# Shaping a minibinder against EthD, mutation by mutation

The surface this binder covers on EthD, a protein from Hyphomicrobiales, is a helical stretch, the start of the strand that follows it, and a neighboring loop bearing two histidines. The binder, 91 residues long, lays two helices across it.

The target sequence: MIVRMAFFRGTIHPGHEQAFEAFVLERLKPMWLRFPGLRDLSIQFERARDDGAPPIPLVLSMRFDDWGALQHALADPIRMESRAVTAELLTLFDGKVEHHVFEA

The starting binder: NSNLSPEEQLEQQEREAEQEVQQYKDNLRRADEIIAELQQANASGGKVSGAEYMDNLYVIQVLRRLKVVLRRKLRAAKARLAAVRALLAPF

At the outset, the binder's first helix meets target His13, His16 and the stretch from Leu90 to Asp94, while its second runs along the target from Met80 to Glu88. Every structure here is predicted, and every verdict on binding is computed from those structures rather than measured.

Each variant is compared with the parent sequence, the best design up to that point. Mutations are always in the binder.

## A51Q

Ala51, in the binder's second helix, has no steady contact with the target. Is A51Q predicted to outperform the parent sequence?

No, the two roughly tie. Gln51 finds no steady partner either, and binder Gln23 loses its hydrogen bond to target His13. Alanine stays.

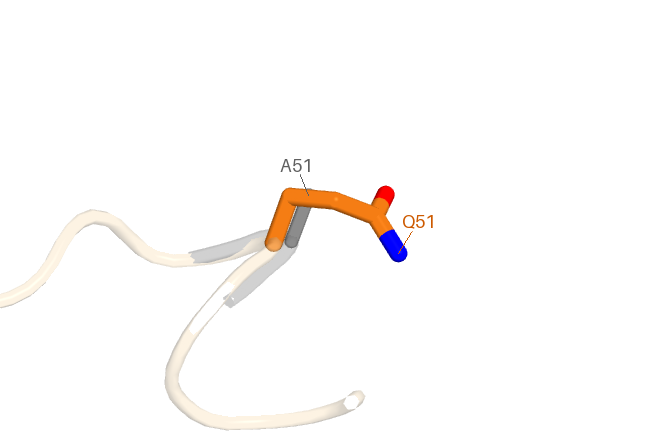
A51Q has no target residue close enough to draw; close-ups show the old side chain in gray, the new in orange and target residues in blue. Each close-up shows one of several predicted models, with close polar atoms joined by dashes; the text counts only contacts that most of the models share.

## D26E

Asp26, in the first helix, only grazes target His13 and Thr91. Before D26E goes on an order sheet, should we expect it to hurt binding?

Yes, predicted binding suffers badly. Glu26 grazes the same residues, but the binder's Gln23–His13 and Asn27–Thr91 hydrogen bonds disappear. The longer acid may unsettle its neighbors, so Asp26 remains.

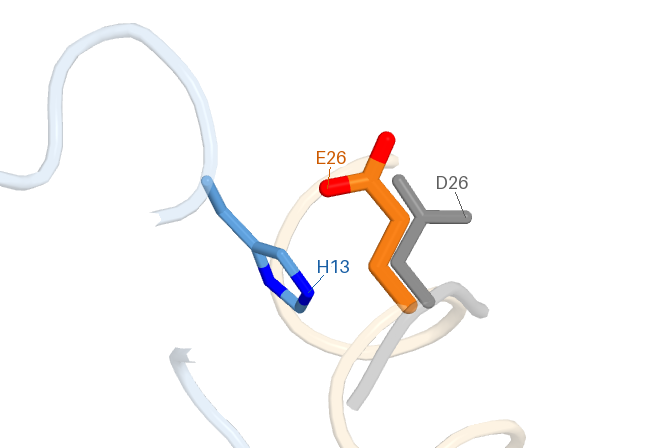
D26E beside target His13.

## N27Q

Asn27, in the first helix, hydrogen-bonds to the backbone of target Thr91. True or false: N27Q and the parent sequence are predicted to bind about equally?

False, the variant does better. Gln27 hydrogen-bonds to Thr91 and also rests against Thr91 and Leu92. Its extra methylene probably adds packing while preserving a polar link. N27Q joins the parent sequence.

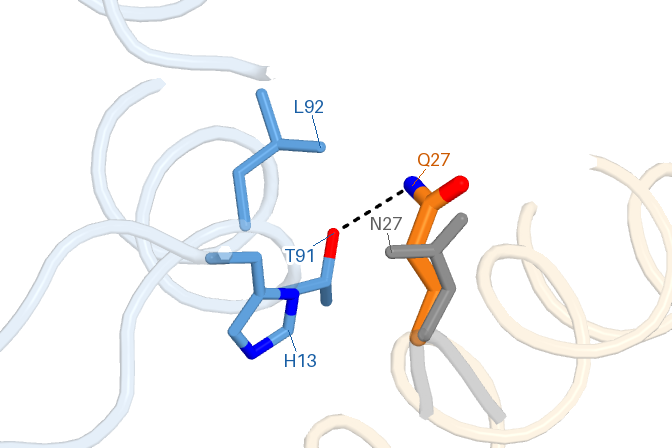
N27Q with target His13, Thr91 and Leu92.

## V59W

Val59, in the second helix, sits against target Arg83 and Ala84. Would V59W beat the parent sequence in predicted binding?

No, it falls far short, and the binder has no reliable placement on the target. An indole ring is likely too large where the two helices come so close. Valine stays.

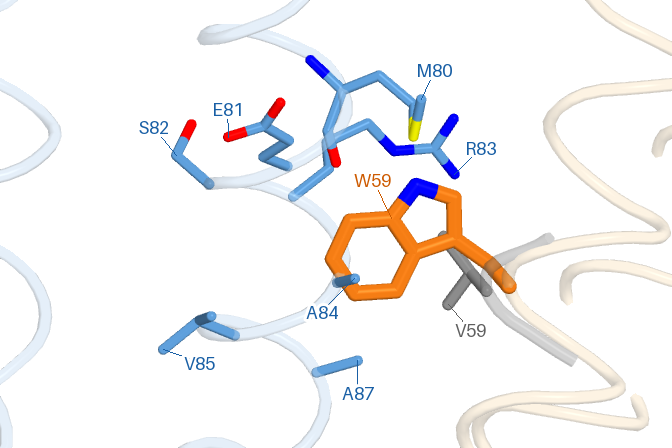
V59W, overlaid on the parent's pose, with the target helix from Met80 to Ala87.

## D26Y

Asp26 still just brushes target His13 and Thr91. Is D26Y expected to cost any binding?

No, it is essentially neutral. Tyr26 lies against target His13 and Leu92, and binder Asp55 gains a salt bridge to target Arg79, but binder Arg29 and Arg30 lose theirs to target Asp94. Gains and losses may cancel, and Asp26 is retained. Since tyrosine fits, size alone cannot explain the glutamate result.

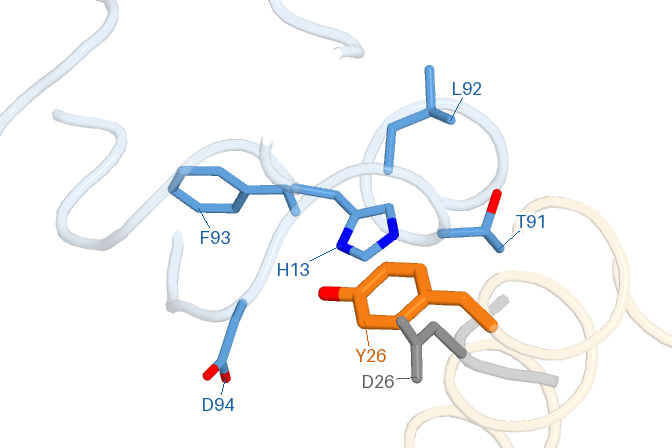
D26Y with target His13 and Thr91 through Asp94.

## Q23Y and D55F

Gln23, in the first helix, hydrogen-bonds to target His13 and His16, while Asp55, in the second, touches target Met80. Do Q23Y and D55F together leave predicted binding about the same?

No, the variant is worse and is dropped. Tyr23 contacts target Gly15 and His16 without the hydrogen bonds. Phe55 contacts Met80 and Arg83, and binder Asn56 loses its hydrogen bond to Arg83. Trading polar links for packing seems unfavorable, though either mutation could be responsible.

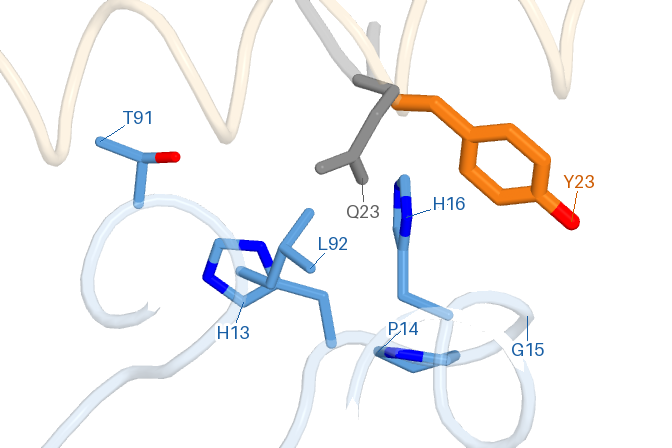
Q23Y with target His13 through His16, Thr91 and Leu92.

## D55H and V62I

Along the second helix, Asp55 touches target Met80, and Val62 touches target Ala84 and Glu88. True or false: D55H with V62I is predicted to outperform the parent sequence?

False, it underperforms by a wide margin, with no dependable pose. Histidine removes a negative charge near the target's arginines, and isoleucine may crowd Ala84, but their effects cannot be separated. Neither is kept.

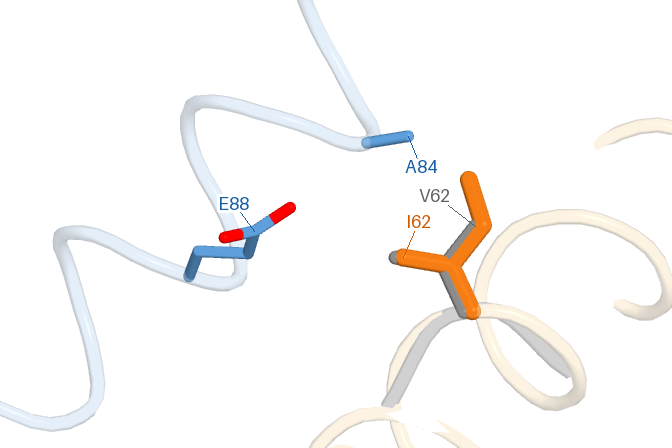
V62I, overlaid on the parent's pose, with target Ala84 and Glu88.

## R30Y

Arg30, in the first helix, hydrogen-bonds to the backbone of target Leu90 and Phe93, lies against Thr91, Phe93 and Asp94, and forms a salt bridge with Asp94. Would ordering R30Y mean a predicted loss of binding?

Yes, a large one, and the model no longer settles on a convincing complex. Tyrosine has neither arginine's charge nor its several hydrogen-bond donors, so it probably cannot hold this junction of helix and strand. Arg30 stays.

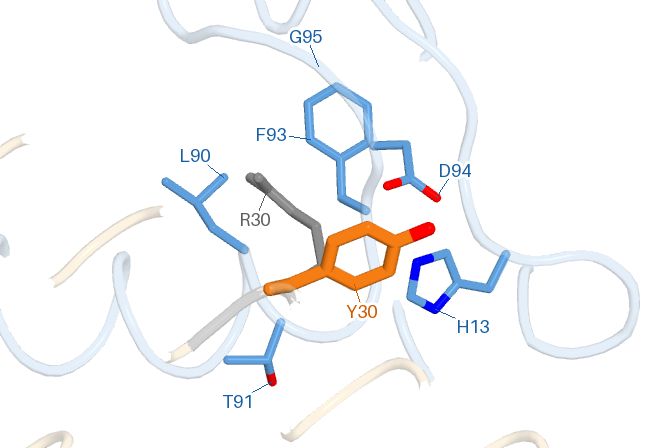
R30Y, overlaid on the parent's pose, with target His13 and Leu90 through Gly95.

## Q27S and D55E

Gln27 hydrogen-bonds to target Thr91 and leans on Thr91 and Leu92, while Asp55 touches target Met80. Is a variant with Q27S and D55E predicted to bind about as well as its parent?

No, it is predicted to bind better. Ser27 hydrogen-bonds to the Thr91 backbone and still nestles against that residue. Glu55 keeps Met80 and forms salt bridges with target Arg79 and Arg83. The longer acid plausibly reaches both arginines more easily, but the gain belongs to the pair, and both mutations are carried forward.

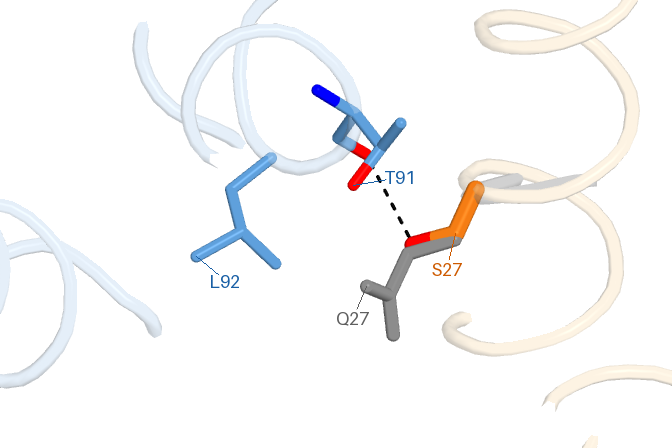
Q27S with target Thr91 and Leu92.

## L63K

Leu63, in the second helix, covers target Ala87. Does L63K come out ahead of the parent sequence in predicted binding?

No, it lands far behind, and its position on the target is uncertain. Alanine offers a charged amine nothing to pair with, so lysine likely spoils a hydrophobic contact. Leucine remains.

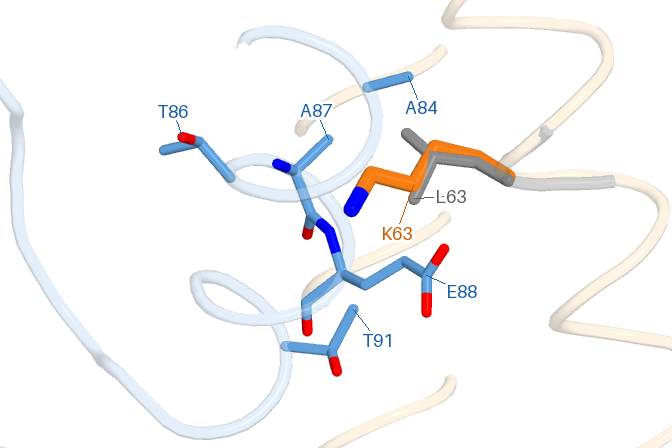
L63K, overlaid on the parent's pose, with target Ala84, Thr86, Ala87, Glu88 and Thr91.

## E55Y

Glu55 bridges target Arg79 and Arg83 and touches Met80. Should we expect E55Y to hurt binding?

Yes, predicted binding drops sharply. Tyr55 keeps only the Met80 contact, and binder Arg30, Val59 and Val62 each lose a contact too. This single mutation suggests that the salt bridges matter and that packing against Met80 cannot replace them. Glu55 stays.

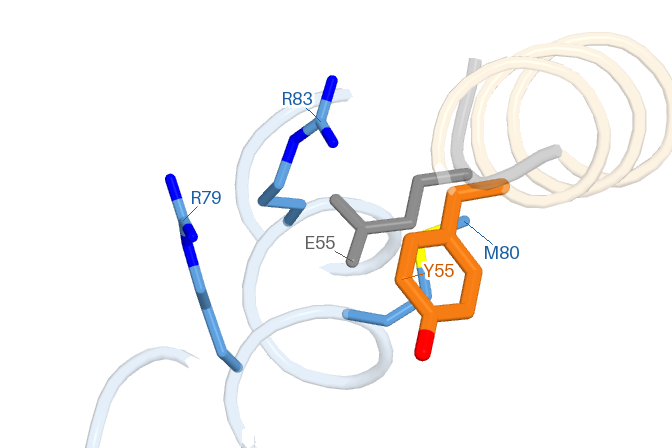
E55Y with target Arg79, Met80 and Arg83.

## A51Q with Ser27 and Glu55

Ala51 still has no steady target contact, but the parent sequence now carries Ser27 and Glu55. True or false: A51Q and this parent are predicted to bind about equally?

False, the variant binds better in the model and becomes the parent sequence. Gln51 hydrogen-bonds to the backbone of target Leu74, and binder Gln23 gains a hydrogen bond and packing with target His13. Perhaps Glu55, one turn away, now holds this end of the helix within reach of Leu74. A mutation's value can depend on its background.

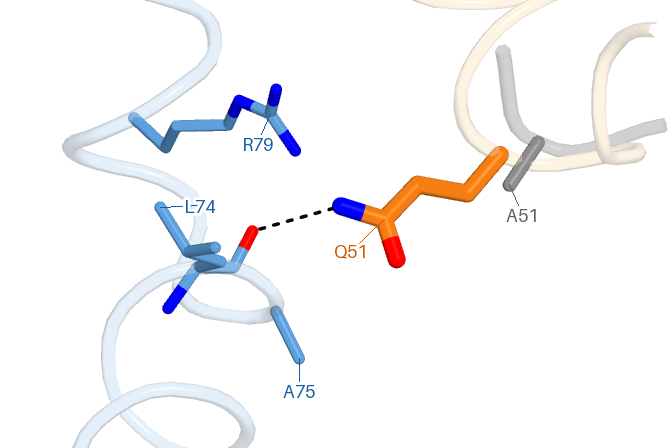
A51Q with target Leu74, Ala75 and Arg79.

## V59F

Val59 rests on target Arg83 and Ala84. Is V59F predicted to outperform the parent sequence?

No, it does far worse. Phe59 touches Arg83 and Ala87 but not Ala84, while binder Gln51 and Arg30 lose their hydrogen bonds to target Leu74 and Leu90. As with tryptophan, a bulky ring probably pushes the binder out of position. Valine is retained.

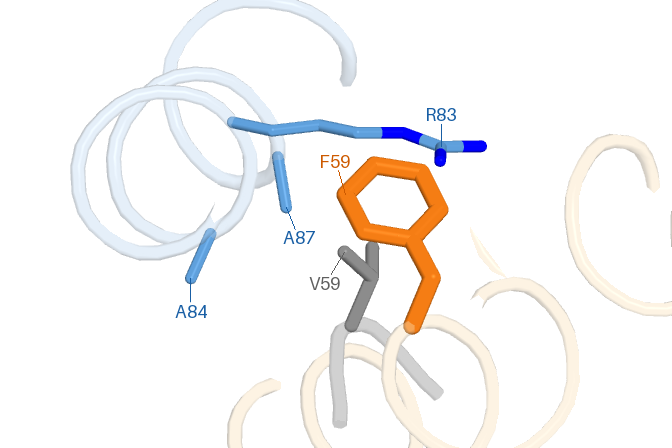
V59F with target Arg83, Ala84 and Ala87.

## E55K and Y58F

Glu55 pairs with target Arg79 and Arg83. Tyr58, a turn along, lies over target Met80, Glu81 and Ala84 and hydrogen-bonds to Glu81. Before we order E55K with Y58F, is binding expected to suffer?

Yes, the predicted loss is severe, and no trustworthy pose emerges. Lysine would bring positive charge to two arginines, and phenylalanine lacks tyrosine's hydroxyl. Repulsion is a likely contributor, but Y58F is not tested alone. Both are discarded.

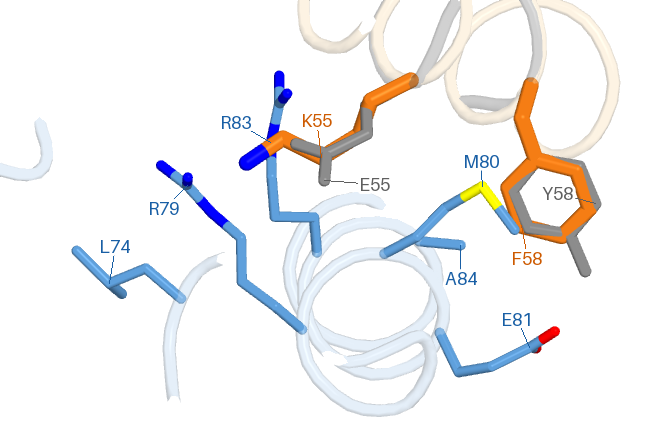
E55K and Y58F, overlaid on the parent's pose, with target Leu74, Arg79, Met80, Glu81, Arg83 and Ala84.

## E52Q and E55M

Glu52, in the second helix, only skims target Arg83, while Glu55 forms salt bridges with Arg79 and Arg83. Do E52Q and E55M leave predicted binding roughly unchanged?

No, it is much worse, and the binder cannot be placed with confidence. Removing two negative charges near the arginines likely weakens the attraction, although each mutation's share is unknown. Both glutamates stay.

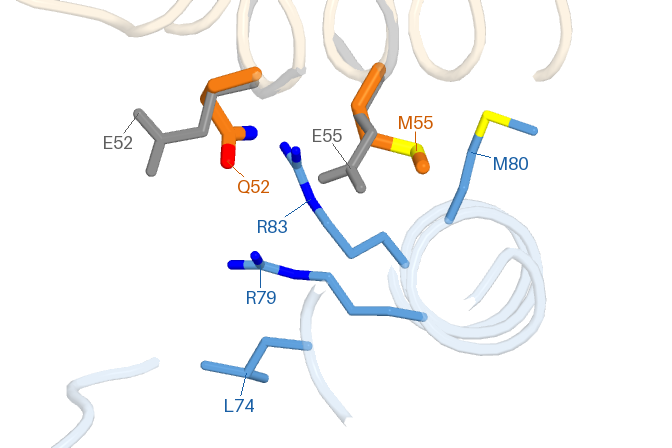
E52Q and E55M, overlaid on the parent's pose, with target Leu74, Arg79, Met80 and Arg83.

## Q51E and E55W

Gln51 hydrogen-bonds to the backbone of target Leu74, and Glu55 engages target Arg79, Met80 and Arg83. True or false: Q51E with E55W is predicted to beat the parent sequence?

False, it trails badly and is set aside. Glu51 has no steady contact, perhaps because a carboxylate cannot donate a hydrogen bond. Trp55 touches target Met80 and Glu81 but forms no salt bridges. Either loss could contribute.

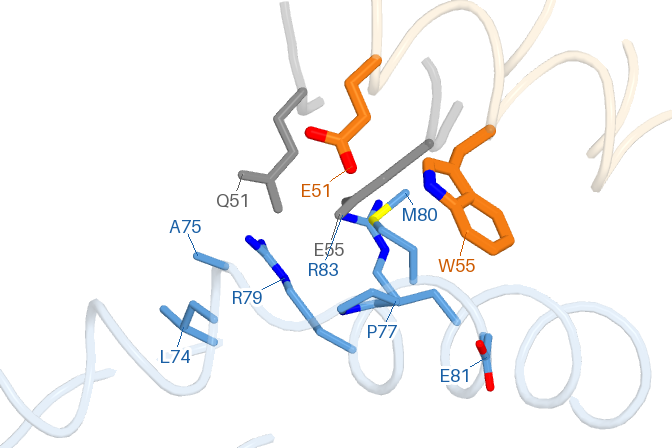
Q51E and E55W with target Leu74, Ala75, Pro77, Arg79, Met80, Glu81 and Arg83.

## S27V and L66H

Ser27 hydrogen-bonds to the backbone of target Thr91, and Leu66, in the second helix, lies against target Glu88. Would ordering S27V with L66H cost predicted binding?

Yes, a great deal, so neither is kept. Val27 still touches Thr91 but has no hydroxyl to bond with, and binder Gln23 loses its hydrogen bonds to both target histidines. His66 keeps the Glu88 contact. The first helix may be loosening, though L66H cannot be ruled out as a cause.

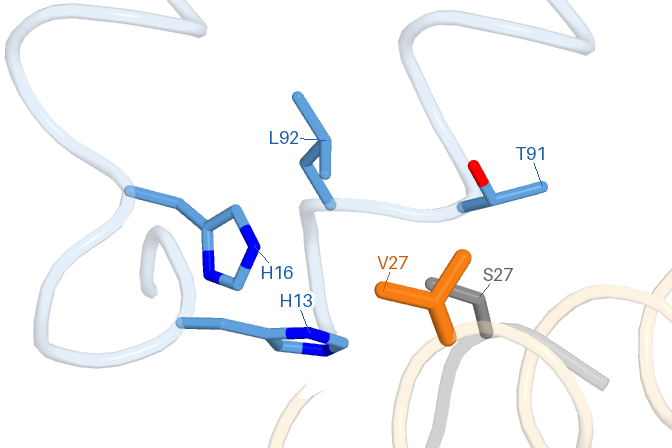
S27V with target His13, His16, Thr91 and Leu92.

## What EthD wants from a binder

The best design carries N27S, A51Q and D55E relative to the start. It is predicted to bind far better, and its interface is modelled with confidence.

Its sequence: NSNLSPEEQLEQQEREAEQEVQQYKDSLRRADEIIAELQQANASGGKVSGQEYMENLYVIQVLRRLKVVLRRKLRAAKARLAAVRALLAPF

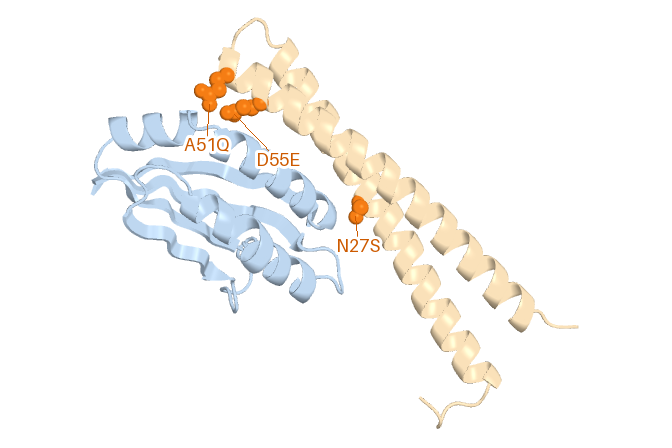
The final complex, with the target in pale blue, the binder in pale orange and the side chains that differ from the start as orange spheres.

On the binder's first helix, the predictions favor a polar network: Gln23 for target His13 and His16, a hydrogen-bonding side chain such as serine or glutamine at 27 for Thr91, and Arg30 for Asp94 and the nearby backbone. Binder Arg29 and Glu37 add salt bridges to target Asp94 and Lys96, though neither is tested by mutation.

On the second helix, they favor glutamate at 55 between target Arg79 and Arg83 and, in that background, glutamine at 51 for the Leu74 backbone. Compact Val59 and hydrophobic Leu63 suit target Ala84 and Ala87. Binder Tyr58, Val62 and Leu66 extend the packing, but are only changed alongside other residues.

The predictions argue against large aromatic rings at 59, lysine at 63, glutamate at 26, tyrosine at 30, and giving up the acid at 55.